A binder for this site had to cover a surface where oily and charged groups lie side by side: flexible methionines and aromatic rings among lysines, acids and exposed backbone. Burying the first kind usually pays, whereas burying the second without a partner usually costs. The target was a lipocalin/cytosolic fatty-acid binding domain-containing protein from Pleurodelinae newts. All structures and outcomes here came from computer prediction, and real binding may differ.

Target sequence: MFLGNWYTVVVASNCSQFMKMKSMMKMPVNLITAHENGDLDVLMGFPGKDGCMKKDMYYRMISPGHYTLSTVAQSEVRIAETDYIHNAIEYSRKVSELEVVSAMVKLYAREADVHPGALAHFKMLMTAIGLTEENMVVLPHDVECVPGTF

Starting binder, a three-helix minibinder of 74 residues: MSEEEKKEYEELLREVQEILEEYRKKPEDRDQAVAEAHQWAIAAIERIIEEIKESKSVEEKIKILRELLEILKE

Predicted complex (target, then binder):
């Protein structure tokens, strides 16, 4: 259901490194595949030097829709909302000493276009977790970098 | 193209390439937001370098590299 190809069309975060870099980011395409145990391989393809680059991430399942990165116990990822057909929203955070030290919200879409209704919903969730539009970027679509085709 | 502009372009490009190498050497951070920001920085820097080599005047290359450095050095 949150499997296959997904564009990352909008990102919001309070991470200082994200805030620094957001104006230079381009829309990636993600290939999401599941292991039998429910863990996810997330392969992100984005425009780079030789056309396309890729980054492999491994989401270890805590429970359905709730994951951690493979090695960091204080970092978690949730698939907060999805219609499973057009859009999904991912929330991720790092917690240190019982405080959230970084957060990121992503709007995924099956197509590169940003649907106004999905964006409005994303902004509601972003605001609910304390982020503002200053933390947000609508990622421009450039070269399509579908993992597995390069 | 003046020799001064060519020298400035080459110096700016070298500075950007040094920063790119620093990003490449950093170990992967287990904070997802930081790790993704590093990957996006590498991809963006590499893409910008490729774009300016292919079709930009020296004057525009200098402008783009100055803007990139301003962001990277914040």
């Amino acid at each position: 259901m949150f499997l296959g190809n997904w564009y990352t069309v909008v990102v919001a975060s309070n991470c200082s490194q994200f805030m620094k870099m957001k104006s230079m980011m381009k829309m990636p395409v993600n290939l999401i595949t599941a292991h039998e145990n429910g863990d996810l391989d997330v392969l992100m393809g984005f425009p780079g030097k030789d056309g396309c680059m890729k980054k492999d991430m491994y989401y270890r399942m805590i429970s359905p829709g709730h994951y951690t990165l493979s090695t960091v116990a204080q970092s978690e990822v949730r698939i907060a909302e999805t219609d499973y057909i057009h859009n999904a929203i991912e929330y991720s955070r790092k917690v240190s000493e019982l405080e959230v030290v970084s957060a990121m919200v992503k709007l995924y879409a099956r197509e590169a276009d940003v649907h106004p209704g999905a964006l409005a919903h994303f902004k509601m969730l972003m605001t609910a977790i304390g982020l503002t539009e200053e933390n947000m970027v609508v990622l421009p679509h450039d070269v399509e970098c579908v993992p597995g085709t390069f | 193209m003046s020799e001064e502009e060519k020298k400035e372009y080459e110096e700016l490009l070298r500075e950007v390439q040094e920063i790119l190498e620093e990003y490449r050497k950093k170990p992967e951070d287990r904070d997802q937001a930081v790790a993704e920001a590093h990957q996006w920085a590498i991809a963006a820097i590499e893409r910008i370098i490729e774009e300016i080599k292919e079709s930009k005047s020296v004057e525009e290359k200098i402008k783009i590299l100055r803007e990139l450095l301003e962001i990277l050095k914040e």

The binder met the target mainly through its second helix, the preceding loop and the end of its third helix. Each trial modified the best design so far, the incumbent, and was compared with it. Below, residues belong to the binder unless marked as the target's.

The first trial altered the binder by W40Q+R47W. W40 had rested against target F18, M25 and F46, while R47 hydrogen-bonded to the backbone of target M24 and lay along target K26. The predicted grip was greatly loosened. No reliable bound arrangement emerged, so the loss could not be assigned to either change.

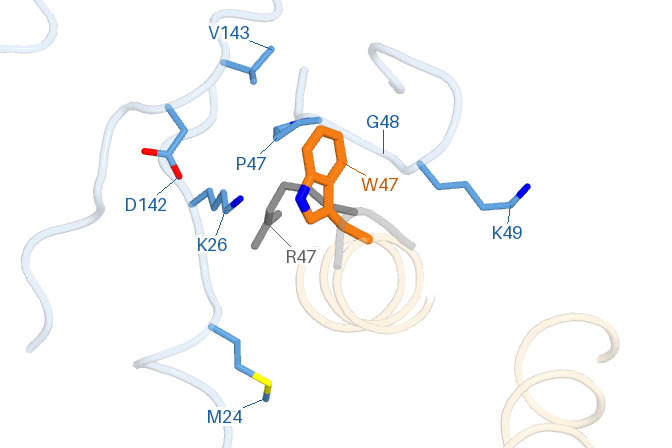
R47W near target M24, K26, P47 and D142, with the old side chain gray, the new one orange and target residues blue. Throughout, dashed lines are the polar contacts of just the one model drawn; some don't hold up in repeat predictions, and the text doesn't count them.

Next came H38Y+Q39Y, where H38 had touched target Q17 and Q39 target K55. Predicted binding improved, and the pair entered the incumbent. Each tyrosine kept its predecessor's partner. Broad rings may have covered those long side chains better, although E50 also gained a hydrogen bond to the backbone of target D50.

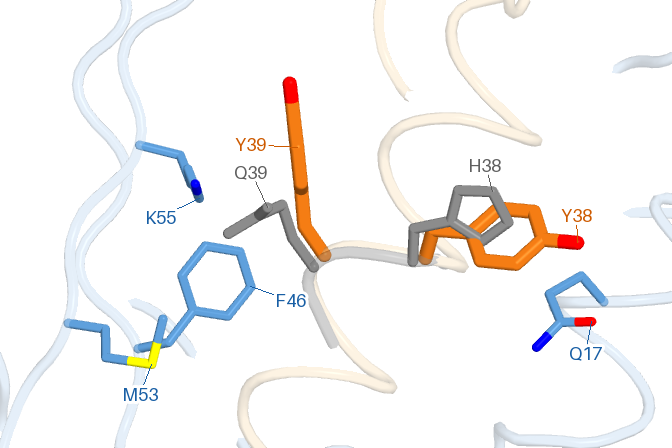
H38Y+Q39Y with target Q17, F46, M53 and K55.

R30A+R47W replaced two arginines. R30 only grazed target T71 and V72, but R47 now lay against target P47 and G48 and formed a salt bridge with target D142. The pair sharply reduced predicted binding, leaving no credible complex. R47W was common to both collapses, suggesting that a rigid ring could not replace arginine's reach and hydrogen bonding, though it was never tested alone.

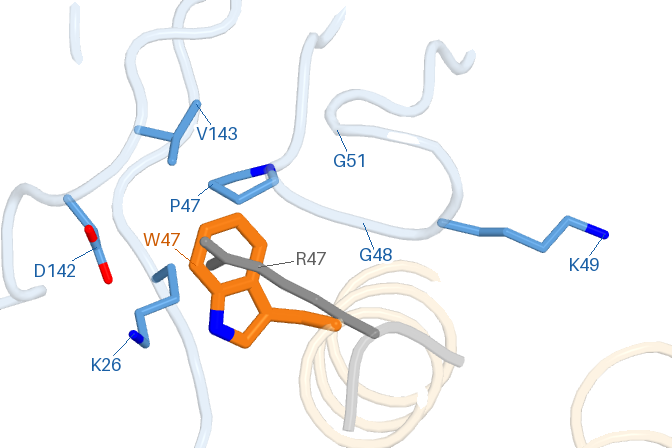
R47W with target K26, P47, G48 and D142.

In I48L+L72F, I48 had brushed target M24, while L72 touched target M21 and made a backbone hydrogen bond to target K20. The variant was expected to bind worse. L48 had no consistent partner, and F72 kept M21 but lost the bond, perhaps because its ring displaced the helix end.

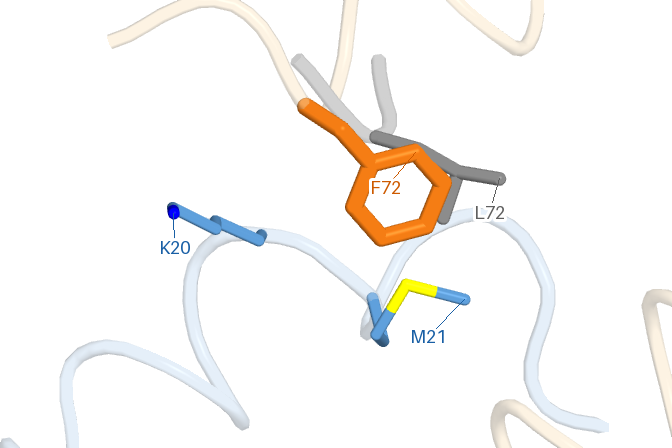
L72F with target K20 and M21.

The binder was then altered by E28Y+E46W. E28 had no lasting contact in the incumbent, and E46 lay against target K49. The modelled grip loosened. Y28 found no partner and W46 added target M53, but Y23 lost a hydrogen bond to target Q17 and I71 shifted from target M24 to M21. The added surface apparently did not repay these disturbances.

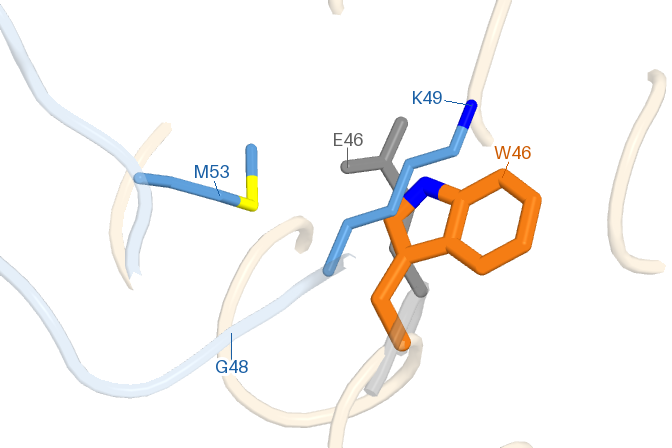
E46W with target G48, K49 and M53.

A37Y+Y39R changed an alanine nestled against target Q17 and F18 and the tyrosine on target K55. Predicted binding weakened drastically, with no dependable placement of the binder. Tyrosine may have been too large for position 37, and arginine would have set a positive charge beside K55; either could have been responsible.

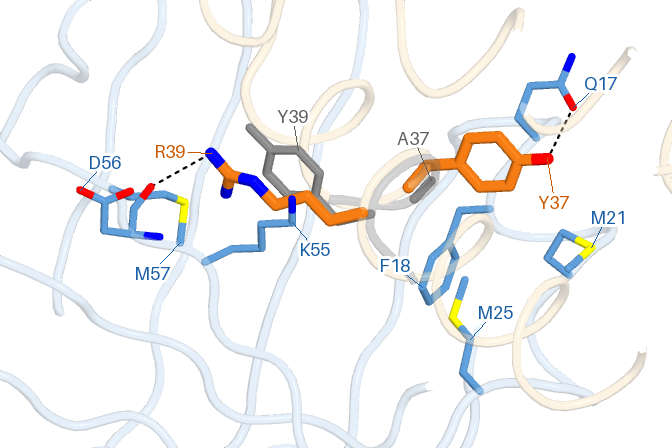
A37Y+Y39R with target Q17, F18, M21 and K55.

A41Q+L68E replaced residues lying against target M21 and M24, respectively. This greatly reduced computed binding, and again no convincing complex formed. Pressing polar groups onto methionines probably stripped them of water without supplying hydrogen-bond partners.

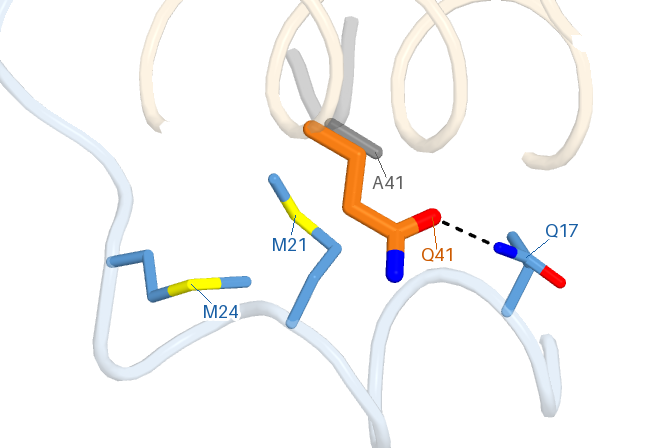
A41Q with target Q17, M21 and M24.

In V34E+W40Q, V34 had touched target C15, and W40 by now spanned target V11, M25, P28, F46 and L139. The variant was predicted to bind better and became the incumbent. E34 stayed on C15, while Q40 kept M25 and hydrogen-bonded to the backbone of target K26. R30 and R47 gained bonds to the backbone of target A73 and P47, respectively, although R47 lost its salt bridge. Well-placed polar contacts seemed to outweigh the lost aromatic surface, and the result strengthened the suspicion that R47W had caused the first collapse.

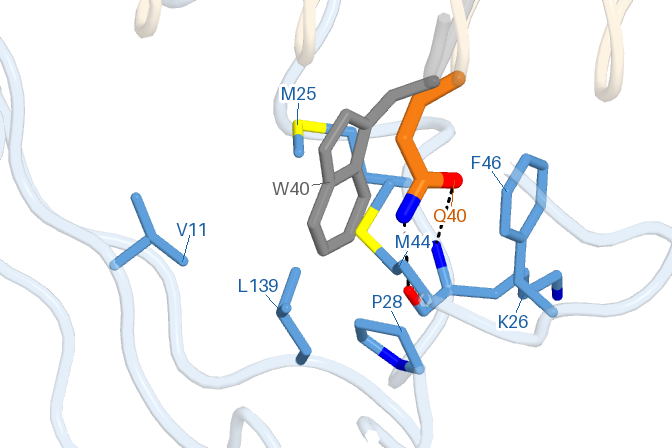
W40Q with target M25, K26, P28 and F46.

Q40W+I71L restored the tryptophan in place of the glutamine bonded to target K26, and replaced an isoleucine touching target K20 and M24. The predicted grip loosened. L71 kept both partners, whereas W40 touched target M25 and F46 without the backbone bond. That pointed to glutamine as the better fit, though the leucine may have contributed.

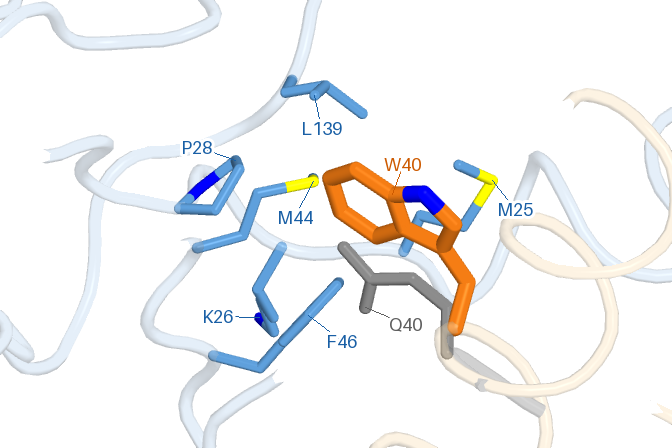
Q40W with target M25, K26 and F46.

Before E36G+Q40E, E36 lay on target M57 and formed a salt bridge with target K106, while Q40 contacted target M25 and K26. Modelled binding weakened greatly. E40 retained those contacts, but G36 only skimmed target M44 and M57, and D31 lost its hold on target K94 and S102. The missing salt bridge, a more flexible helix and a partly buried charge at 40 were all plausible costs.

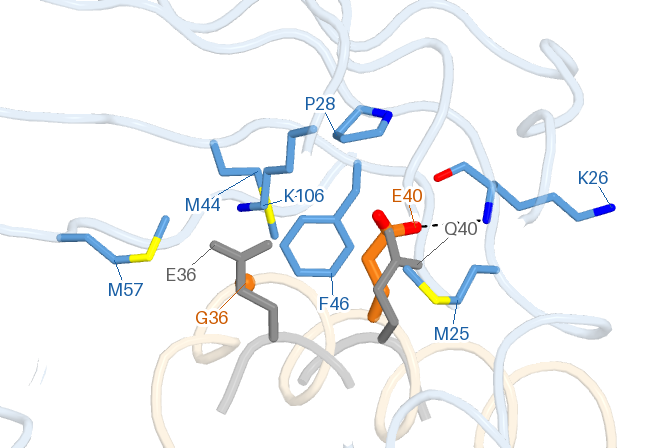
E36G+Q40E with target M25, K26, M57 and K106.

D31Y+E50F introduced aromatic rings where D31 had touched target K94 and hydrogen-bonded to target S102, and where E50 had grazed target K49. The pair reduced predicted binding. F50 settled on K49, but Y31 merely brushed target L69, and the neighboring R30 and Q32 lost bonds to target A73 and S75. The small aspartate had probably helped seat the whole loop.

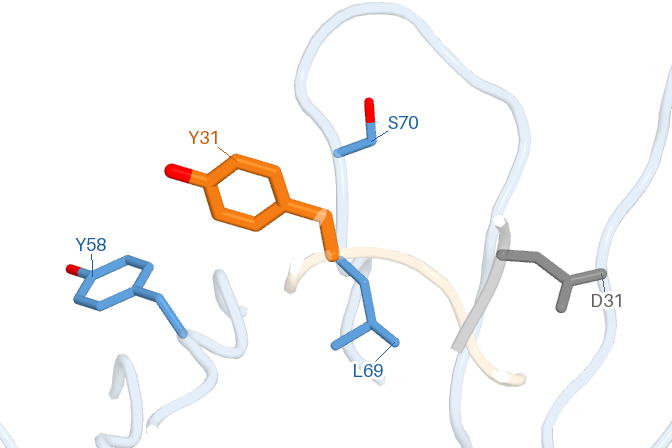
D31Y with target Y58, L69 and S70, the old binder overlaid on the new pose.

Q32K+E50K followed. Q32 had hydrogen-bonded to target Y59, E90 and S75 and touched target L69 and M104; E50 still only grazed target K49. The variant was expected to bind better, and both lysines were kept. K32 formed a salt bridge with target E90 and extended along target M57, Y59, L69, V77 and M104, despite the nearby positive charge of target K106. K50 paired with target D50 and bonded to the backbone of target K49. Both changes offered a complementary charge, so either could have driven the gain.

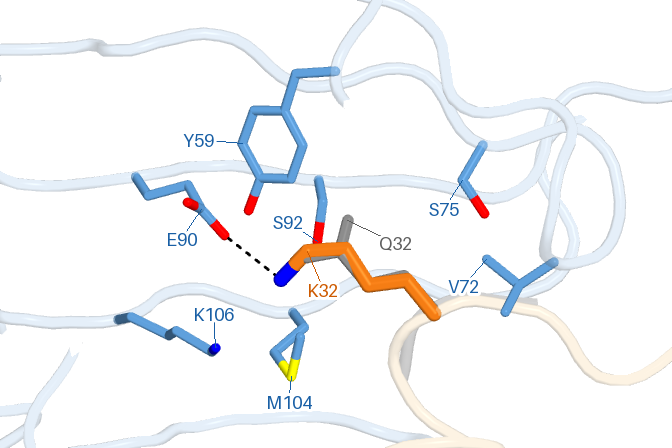
Q32K with target Y59, S75, E90, M104 and K106.

The binder was next altered by A33S+L72G. A33 had sat against target C15 and M104, and L72 against target M21, its backbone bonded to target K20. The computed grip loosened severely. G72 lost steady contact, S33 drifted toward target L69 and S75, and K32 left target V77 and M104. Losing nonpolar contacts at both ends of the interface probably let the binder slip.

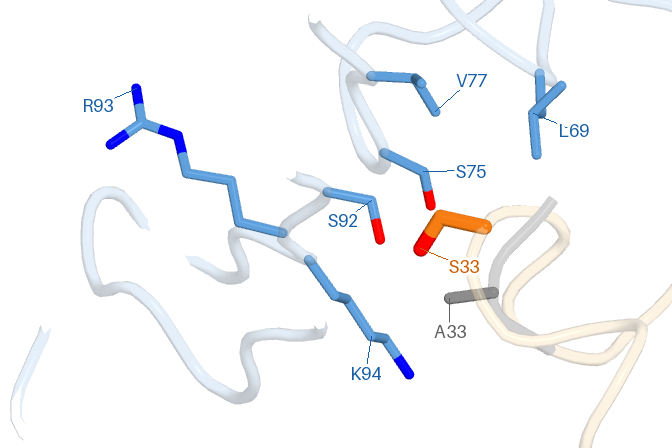
A33S with target L69, S75, V77 and S92, the old binder overlaid on the new pose.

A33F+I71V enlarged that same alanine and shortened the isoleucine on target M24. Predicted binding weakened greatly. F33 kept target C15 and M104 and reached others, including target S92, K94 and S102, yet D31 lost its bond to S102 and K32 again left V77 and M104. V71 made only glancing contact. The ring seemed to have gained its contacts by dislodging its neighbors.

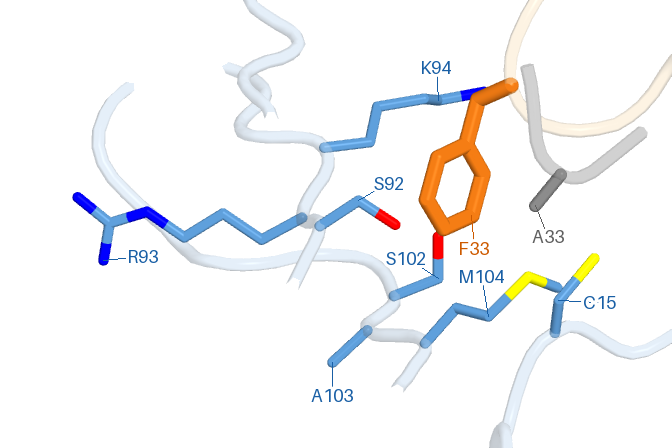
A33F with target C15, S92, K94, S102 and M104, the old binder overlaid on the new pose.

Y23V+A35G trimmed a first-helix tyrosine bonded to target Q17 and an alanine just reaching target M57 and V72. This sharply reduced expected binding. Neither new residue held a contact, and K32 lost its salt bridge with target E90. Removing the tyrosine's support, or loosening the helix with glycine, may have unsettled that anchor.

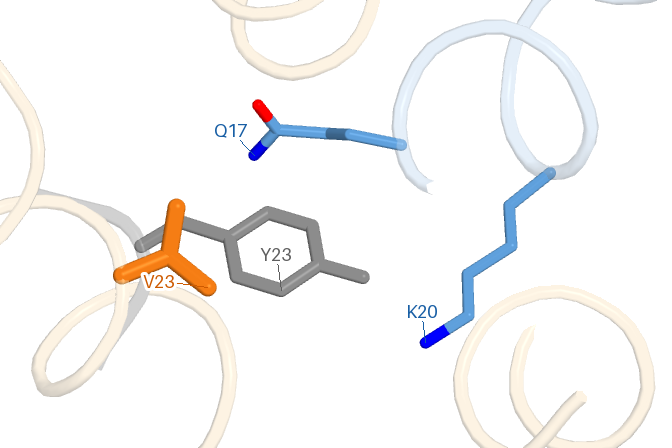
Y23V with target Q17 and K20.

In A41G+E59K, A41 had rested on target M21, and E59 had no regular partner. The variant was predicted to bind better and became the incumbent. G41 scarcely met M21, and K59 remained unengaged. Y23 gained target M21 and Q40 gained target F46, while I71 lost target M24 and L72 lost M21. Glycine may have allowed repacking, but the contacts did not clearly explain the improvement.

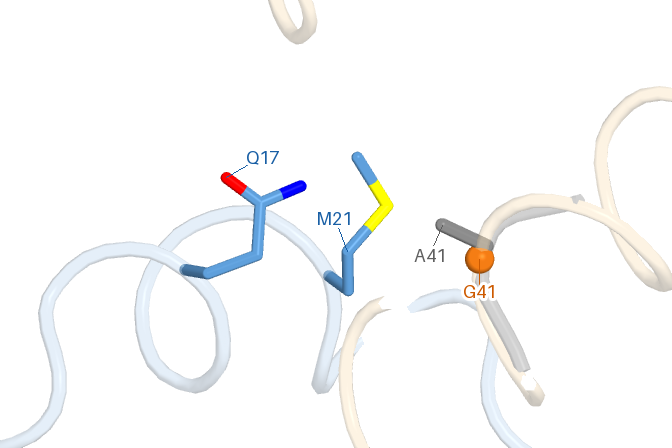
A41G with target Q17 and M21.

That design was the best overall, with a confidently modelled interface and much stronger predicted binding than the start. It carried Q32K+V34E+H38Y+Q39Y+W40Q+A41G+E50K+E59K.

Final sequence: MSEEEKKEYEELLREVQEILEEYRKKPEDRDKAEAEAYYQGIAAIERIIKEIKESKSVKEKIKILRELLEILKE

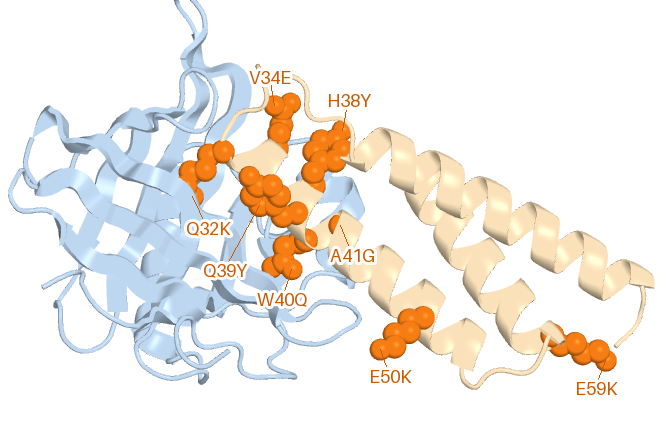
The whole final complex, with the target pale blue, the binder pale orange and side chains differing from the start as orange spheres.

Because changes came in pairs, individual preferences remained inferences. The predictions favored a polar anchor at the start of the second helix: D31 bonded to target S102, K32 paired with target E90, and E36 paired with target K106. Farther along, they favored tyrosines at 38 and 39, glutamine at 40 and arginine at 47 to engage target backbone, and lysine at 50 facing target D50. Close approaches suited small residues, alanine at 33 and 37 and glycine or alanine at 41. Y23 supported the patch around target Q17 and M21, while aliphatic L68, I71 and L72 bordered target K20 and M24. The predictions disfavored designs with aromatic rings at 31, 33, 37 or 47, polar replacements at 33, 41 or 68, or glycine at 35, 36 or 72.